Side-chain changes in a minibinder directed at a Natrialbaceae response regulator

The starting design was an 85-residue minibinder that lay with its helix and several strands against the target, a receiver box response regulator from Natrialbaceae. All structures and binding outcomes described here were computed rather than measured.

Target sequence: MQVLVAEDDEHINEMLVYRLETAGYDVISFQNGDECWEYLKDTDEPPDALLLDVMMPGMDGFDVLRRLREYDFDPEPAVIIVSGRGLEQDVLTGFDLGVDDYVTKPFSPSEVVARLRRILQ

Starting design: GEEIREYRATLSGGRVMDVEVIITDAIDDGEPVLDVNLTITFKGKDYKFHFIVDEIQPVLNFVVSNVEFLADREGDTFTIERTNN

Predicted complex (target, then binder):
């Protein structure tokens, strides 16, 4: 199974990639939303899930998600949104876009792996 | 108020990581919160993070996750202790 990670902090990104690969996922990562979207619209093999930080340079996580849902993927990738404090508004925004789960910063990579396993079973 | 917590992780290969967590009481959107500045120092590099949180435990869990990741890259296990009680 392939997971896309969009996280602007290089160290956190490396930590996530390490843990997800150790858990047995194939991982592709980006540090900004524009590069993330360029990959998604050009790929022949969309990921099974995305971990999207809301706050990224370029396109933010919800902008990527909106484009993803408007694009004709079959099957649609699962999406976990990473959010900061004040999650309630992000949950409302994500509801209509079909977000599968939310994670708040700071988070442990073990928490992310557990959520992905539930969603992708 | 301000609280400073200091930790040291000792790796099985003998290296150490020093952790400083500076916790300041703050207000965000009318609510009491913690403004947290975290520094992990390892092999002459500082890994710095800033969080606004409702409670400290998620930050401490994040510290352990980072120490574990860095130790694993060295091929080491670790222990971690608070140093400023």
């Amino acid at each position: 199974m392939q997971v896309l990670v969009a996280e602007d902090d290089e160290h956190i990104n490396e930590m996530l990639v390490y843990r997800l690969e150790t858990a047995g996922y194939d991982v592709i990562s980006f540090q900004n939303g524009d590069e993330c979207w360029e990959y998604l619209k050009d790929t022949d093999e969309p990921p099974d899930a995305l971990l999207l930080d809301v706050m990224m340079p370029g396109m933010d996580g919800f902008d990527v998600l909106r484009r993803l849902r408007e694009y004709d993927f079959d099957p649609e990738p699962a999406v976990i949104i990473v959010s900061g404090r004040g999650l309630e508004q992000d949950v409302l925004t994500g509801f209509d876009l079909g977000v599968d789960d939310y994670v708040t910063k700071p988070f442990s990579p073990s928490e992310v792996v557990a959520r992905l396993r539930r969603i992708l079973q | 108020g301000e609280e400073i917590r200091e930790y040291r992780a000792t790796l099985s290969g003998g290296r150490v990581m020093d952790v400083e967590v500076i916790i300041t009481d703050a207000i965000d959107d009318g609510e009491p919160v913690l403004d947290v500045n975290l520094t992990i120092t390892f092999k002459g590099k500082d890994y710095k993070f800033h969080f606004i949180v409702d409670e400290i435990q998620p930050v401490l869990n994040f510290v352990v996750s980072n120490v574990e990741f860095l130790a694993d890259r060295e091929g080491d296990t670790f222990t971690i202790e608070r140093t400023n009680n």

On the binder's fourth strand, Tyr47 and Phe49 met target His11, with Phe49 also reaching Ile12. Binder Phe51, Val53, Pro58 and Phe62 gathered around Pro106 in a target loop. Along the binder helix, Asn66 hydrogen-bonded to target His11, Phe69 covered target His11, Glu14, Met15 and Tyr18, and Arg73 formed a salt bridge with target Glu14. Binder Asp28 and Asp54 both paired with target Arg85.

The first candidate, p.Phe51Trp + p.Arg73Lys, improved predicted affinity and became the working design. On the fourth strand, Phe51 had touched target Pro106, whereas the larger Trp51 also reached Lys105. In the helix, Lys73 only grazed target Glu14, giving up the salt bridge, while binder Phe62 gained contact with target Met15. Broader aromatic packing may explain the gain, although this comparison did not separate the two changes.

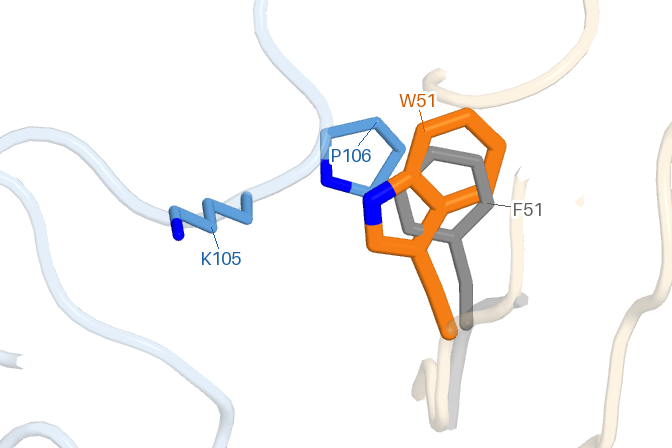
Binder p.Phe51Trp beside target Lys105 and Pro106, with the old side chain in gray, the new one in orange and target residues in blue. Here and below, any dashes link polar atoms that lie close in one sampled model; a bond that most other predictions lack is treated as absent in the text.

Introduced into the working design, p.Asp28Leu + p.Phe69Tyr left predicted binding about the same and was not retained. On the second strand, Leu28 replaced the salt bridge to target Arg85 with packing. Tyr69 kept target His11, Met15 and Tyr18 but lost Glu14, and binder Val53 left target Pro106. The site appeared to accept a hydroxyl on the ring without evident benefit.

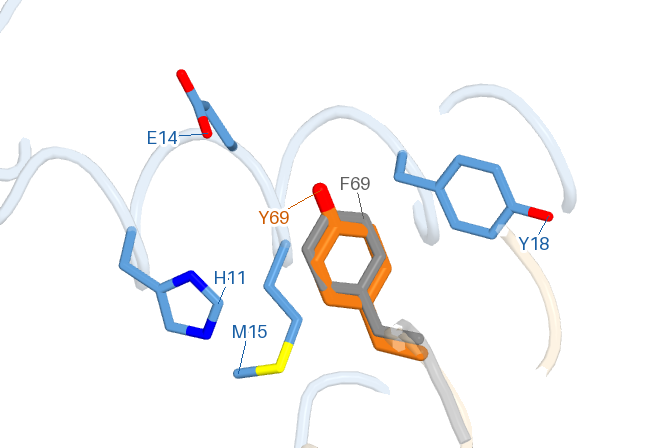
Binder p.Phe69Tyr with target His11, Glu14, Met15 and Tyr18.

The p.Phe49Ser candidate was predicted to underperform the working design and was discarded. Phe49 had reached from the fourth strand to target His11 and Ile12, but serine made no lasting contact with the target. A small polar side chain probably left this patch uncovered, and a new contact between binder Ile52 and target Arg85 did not compensate.

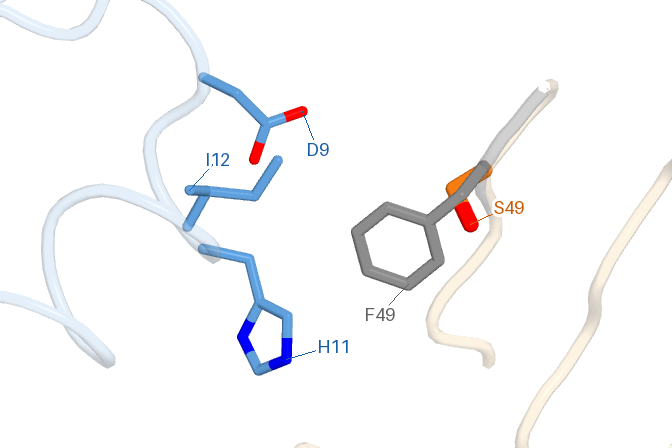
Binder p.Phe49Ser with target Asp9, His11 and Ile12.

The p.Asp28Leu + p.Trp51Phe variant was dropped, with far worse predicted binding. Leu28 lost the salt bridge and only brushed target Arg85 and Gly86, while binder Val33 also parted from Arg85. Phe51 still met target Lys105 and Pro106, as tryptophan had. A weakened hold on Arg85 together with a smaller ring may have been responsible, but neither change could be blamed alone.

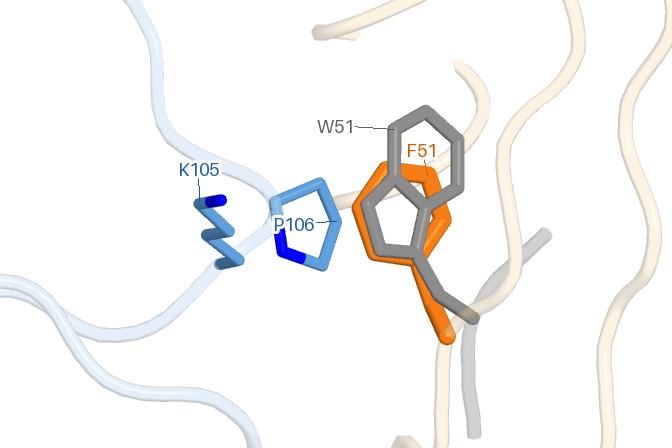
Binder p.Trp51Phe beside target Lys105 and Pro106.

For p.Asn66Tyr, predicted affinity improved, and the change joined Trp51 and Lys73 in the working design. This helix position exchanged its hydrogen bond to target His11 for packing against it and kept contact with Met15. Binder Asp28 and Ile52 gained packing against target Arg85, and binder Ser65 against target Ser108, while binder Phe69 and Leu70 withdrew from His11. A broad ring plausibly suited the neighbouring histidine and methionine better than a short amide did.

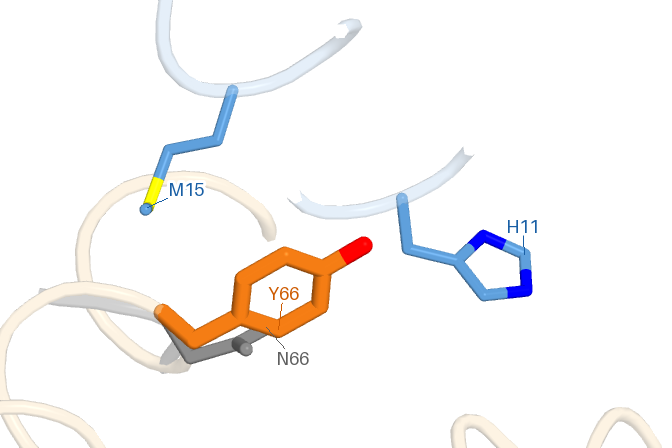
Binder p.Asn66Tyr with target His11 and Met15.

Built into this working design, p.Glu68Asp roughly preserved predicted binding and was not adopted. From the binder helix, either residue formed a salt bridge and a backbone hydrogen bond with target Arg19. Shortening the side chain by one methylene apparently left the negative charge within reach.

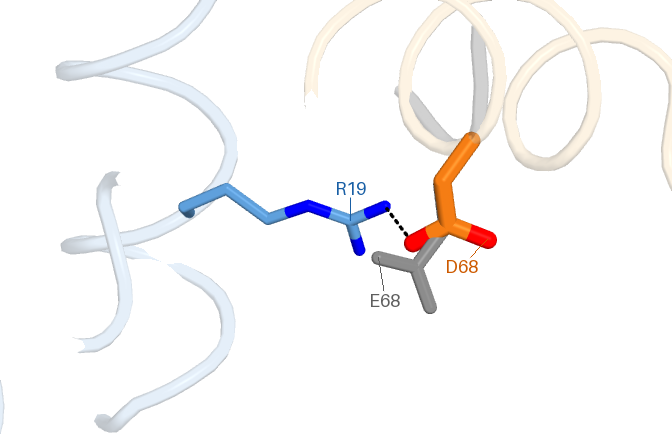
Binder p.Glu68Asp beside target Arg19.

The p.Tyr66Met candidate approximately matched the working design in predicted binding, so Tyr66 stayed. Methionine lay against the same target residues, His11 and Met15. Around target Arg85, binder Asp54 gained packing as Ile52 lost it, and binder Lys73 left target Tyr18. Position 66 therefore seemed to benefit from a sizeable, largely nonpolar surface, which did not have to be aromatic.

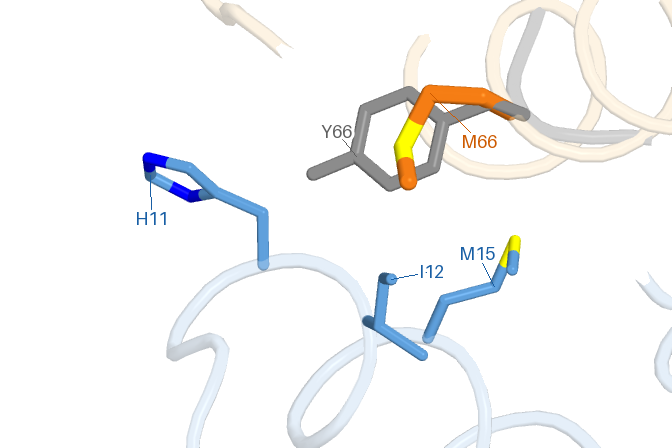
Binder p.Tyr66Met with target His11, Ile12 and Met15.

The p.Asp28Gln + p.Phe62Ile variant was set aside because it was predicted to bind worse. Neutral Gln28 offered target Arg85 a hydrogen bond in place of packing and a salt bridge. In the helix, Phe62 had spanned target Ile12, Met15 and Pro106, whereas Ile62 touched only Pro106 and Phe107. Binder Ser65 and Lys73 lost their packing against target Ser108 and Tyr18, respectively, and binder Glu68 lost its backbone hydrogen bond with target Arg19. The shorter, branched isoleucine may have failed to bridge the target's helix and loop, although its effect was not isolated.

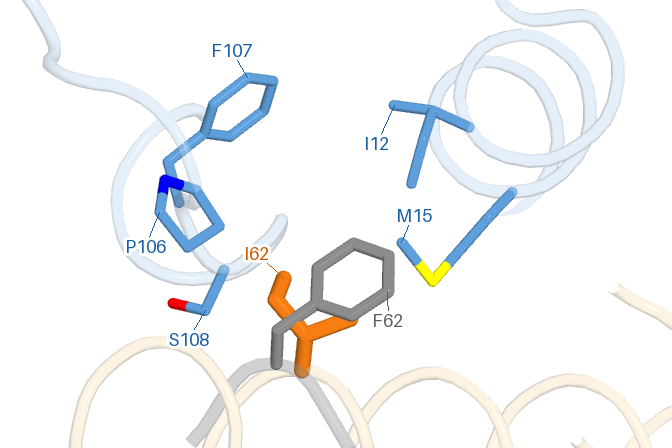
Binder p.Phe62Ile among target Ile12, Met15, Pro106, Phe107 and Ser108.

With p.Asp28Glu + p.Trp51Phe, predicted affinity was essentially unaltered, and the working design stood. Glu28 kept the salt bridge to target Arg85 without the packing, and Phe51 rested on target Pro106 as Trp51 had. Binder Tyr66 gained a hydrogen bond to the backbone of target His11. Tryptophan thus appeared dispensable, at least with Glu28 and Tyr66 present.

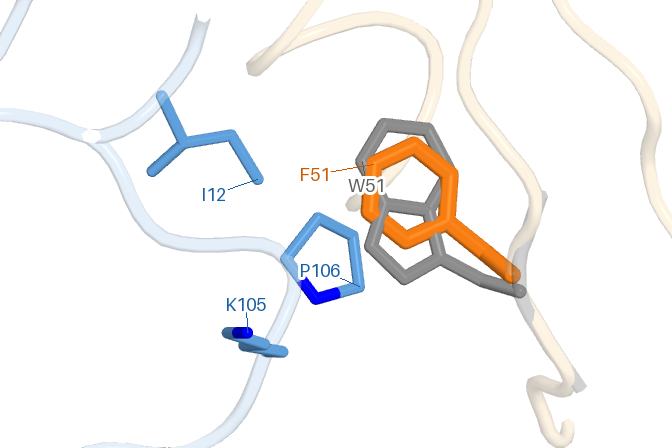
Binder p.Trp51Phe with target Ile12, Lys105 and Pro106.

Placed in the working design, p.Pro58Arg maintained about the same modelled binding and was not carried forward. Proline, in the binder helix, had simply rested against target Pro106. Arginine kept that contact and added hydrogen bonds to the backbones of target Thr104 and Pro106, another to the Thr104 side chain, and a salt bridge with target Glu111. These contacts did not explain the flat result, though the cost of ordering and desolvating a long, charged side chain may have offset them.

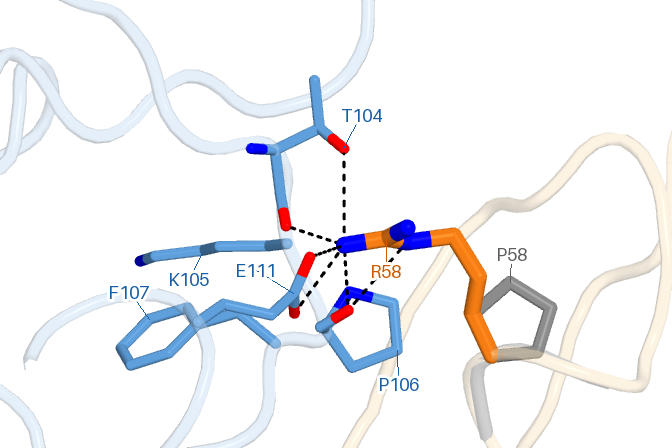
Binder p.Pro58Arg with target Thr104, Lys105, Pro106, Phe107 and Glu111.

On its own, p.Asp28Leu was predicted to perform about as well as the working design, which kept Asp28. Leucine lay against target Arg85 without a salt bridge, and binder Ser65 lost contact with target Ser108. The charge at position 28 seemed unnecessary in this setting, perhaps because binder Asp54 also paired with the arginine.

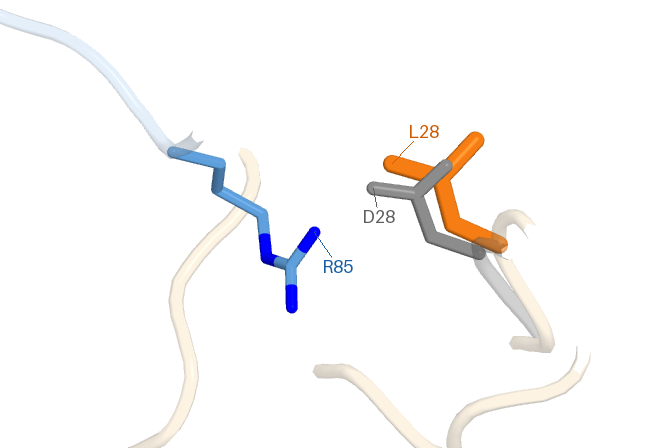
Binder p.Asp28Leu beside target Arg85.

The p.Trp51Phe + p.Tyr66Lys variant was rejected, its computed binding being far worse. Phe51 retained contact with target Pro106, but Lys66 held only target Met15 and lost His11. The backbone hydrogen bond between binder Glu68 and target Arg19 also disappeared. Since Phe51 had been tolerated alongside Glu28 and Tyr66, a positive charge at a packing position was the likelier cause, although the changes may have acted together.

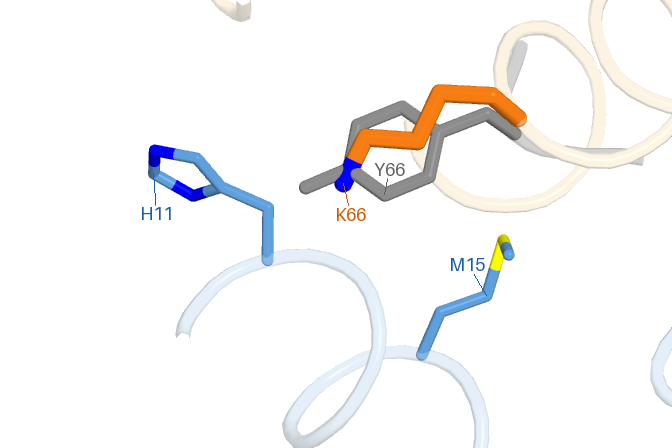
Binder p.Tyr66Lys with target His11 and Met15.

For p.Phe49His + p.Ile52Glu, predicted affinity was compromised, and neither fourth-strand change was kept. Phe49 had covered target Asp9, His11 and Ile12, whereas histidine hydrogen-bonded to Asp9 and touched Ile12 but lost His11. Glu52 scarcely reached target Arg85, against which isoleucine had rested. Packing was also lost between binder Asp28 and Arg85, and between binder Lys73 and target Tyr18. As with serine, a more polar residue at position 49 seemed a poor substitute, though Glu52 may have contributed.

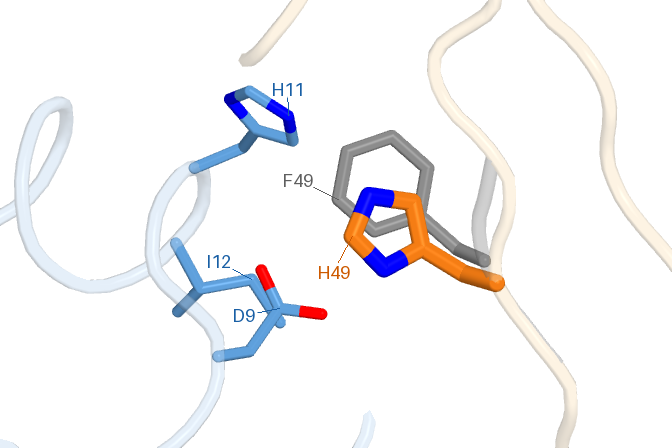
Binder p.Phe49His with target Asp9, His11 and Ile12.

Introduced alone, p.Asp28Glu left expected binding much as it was and was not taken up. The longer acid preserved the salt bridge with target Arg85 but lacked the packing that aspartate had made. This reinforced the impression that position 28 was permissive.

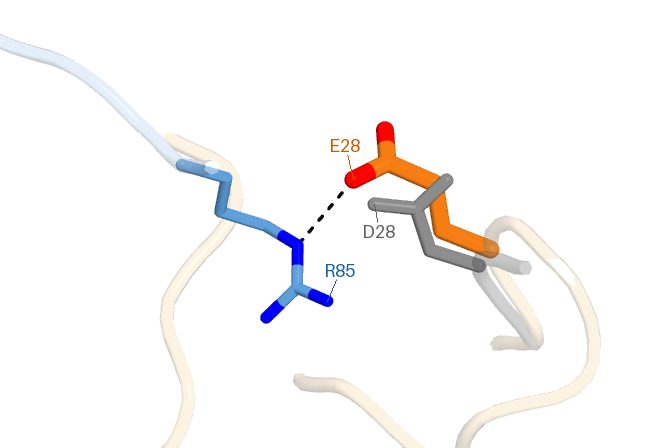
Binder p.Asp28Glu beside target Arg85.

The p.Phe69Ile candidate fell below the working design in predicted binding, so Phe69 remained. Isoleucine still touched target Met15 and Tyr18 but no longer reached Glu14. Along the binder helix, Glu68 lost its backbone hydrogen bond with target Arg19, Asp72 its salt bridge with the same residue, and Lys73 the salt bridge it had by then formed with target Glu14. The flat ring probably helped seat the helix so that these polar neighbours could reach their partners.

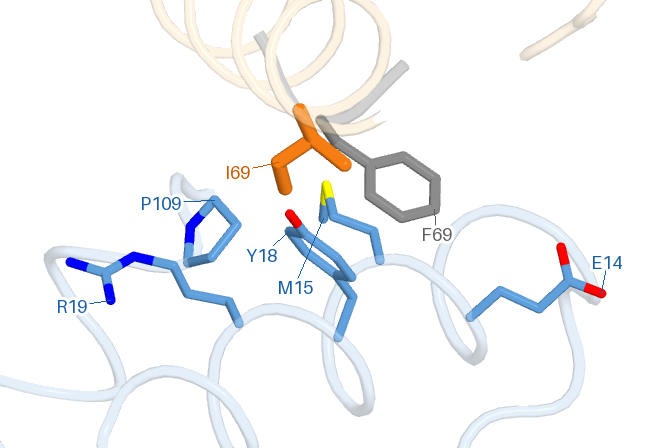
Binder p.Phe69Ile among target Glu14, Met15, Tyr18, Arg19 and Pro109.

The p.Asp28Glu + p.Ile52Asp variant brought no clear gain or loss in predicted binding and was not retained. Glu28 again kept only the salt bridge to target Arg85, while Asp52 made glancing contact where isoleucine had packed. An extra acid near this arginine apparently added little. Its tolerance also suggested that His49, more than Glu52, lay behind the earlier decline.

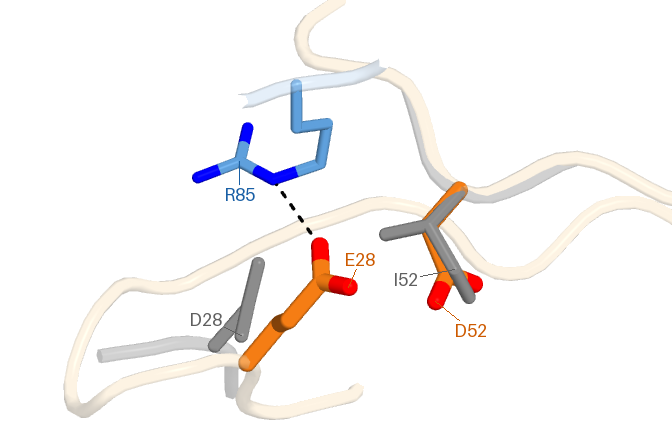
Binder p.Asp28Glu + p.Ile52Asp beside target Arg85.

The best design overall carried p.Phe51Trp + p.Asn66Tyr + p.Arg73Lys. It was predicted to bind far better than the starting design, and its interface was modelled with confidence.

Final design: GEEIREYRATLSGGRVMDVEVIITDAIDDGEPVLDVNLTITFKGKDYKFHWIVDEIQPVLNFVVSYVEFLADKEGDTFTIERTNN

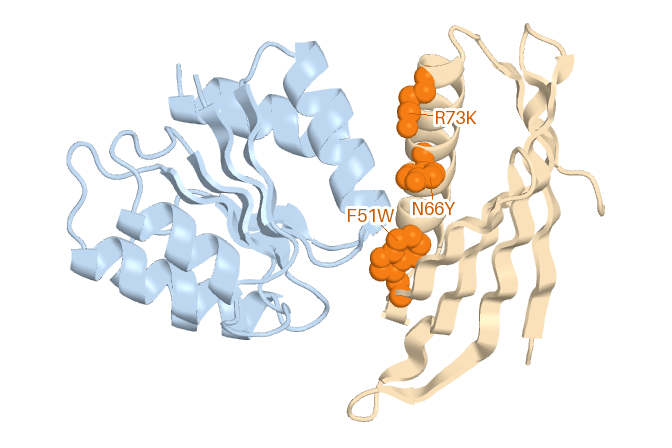
The whole final complex, with the target in pale blue, the binder in pale orange and side chains that differ from the start as orange spheres.

Taken together, the predictions favored large, mostly nonpolar side chains over target His11, Ile12, Met15, Tyr18 and Pro106. On the binder, this meant phenylalanine at position 49, an aromatic ring at 69, and tyrosine or methionine at 66, the only position where a single change gave a gain. Phenylalanine at 62 and tryptophan at 51 were supported only by paired changes, and phenylalanine sufficed at 51 in one setting.

Around this core, the favored design placed binder Asp28 and Asp54 against target Arg85, binder Glu68 and Asp72 against target Arg19, and binder Lys73 against target Glu14. Where tested, this rim was fairly forgiving: binder position 28 accepted glutamate or leucine, 68 accepted either acid, and extra polar contacts from 58 brought no advantage. The predictions argued against small or polar residues at 49 and isoleucine at 69 and, less directly, against isoleucine at 62, lysine at 66 and the combination of Leu28 with Phe51.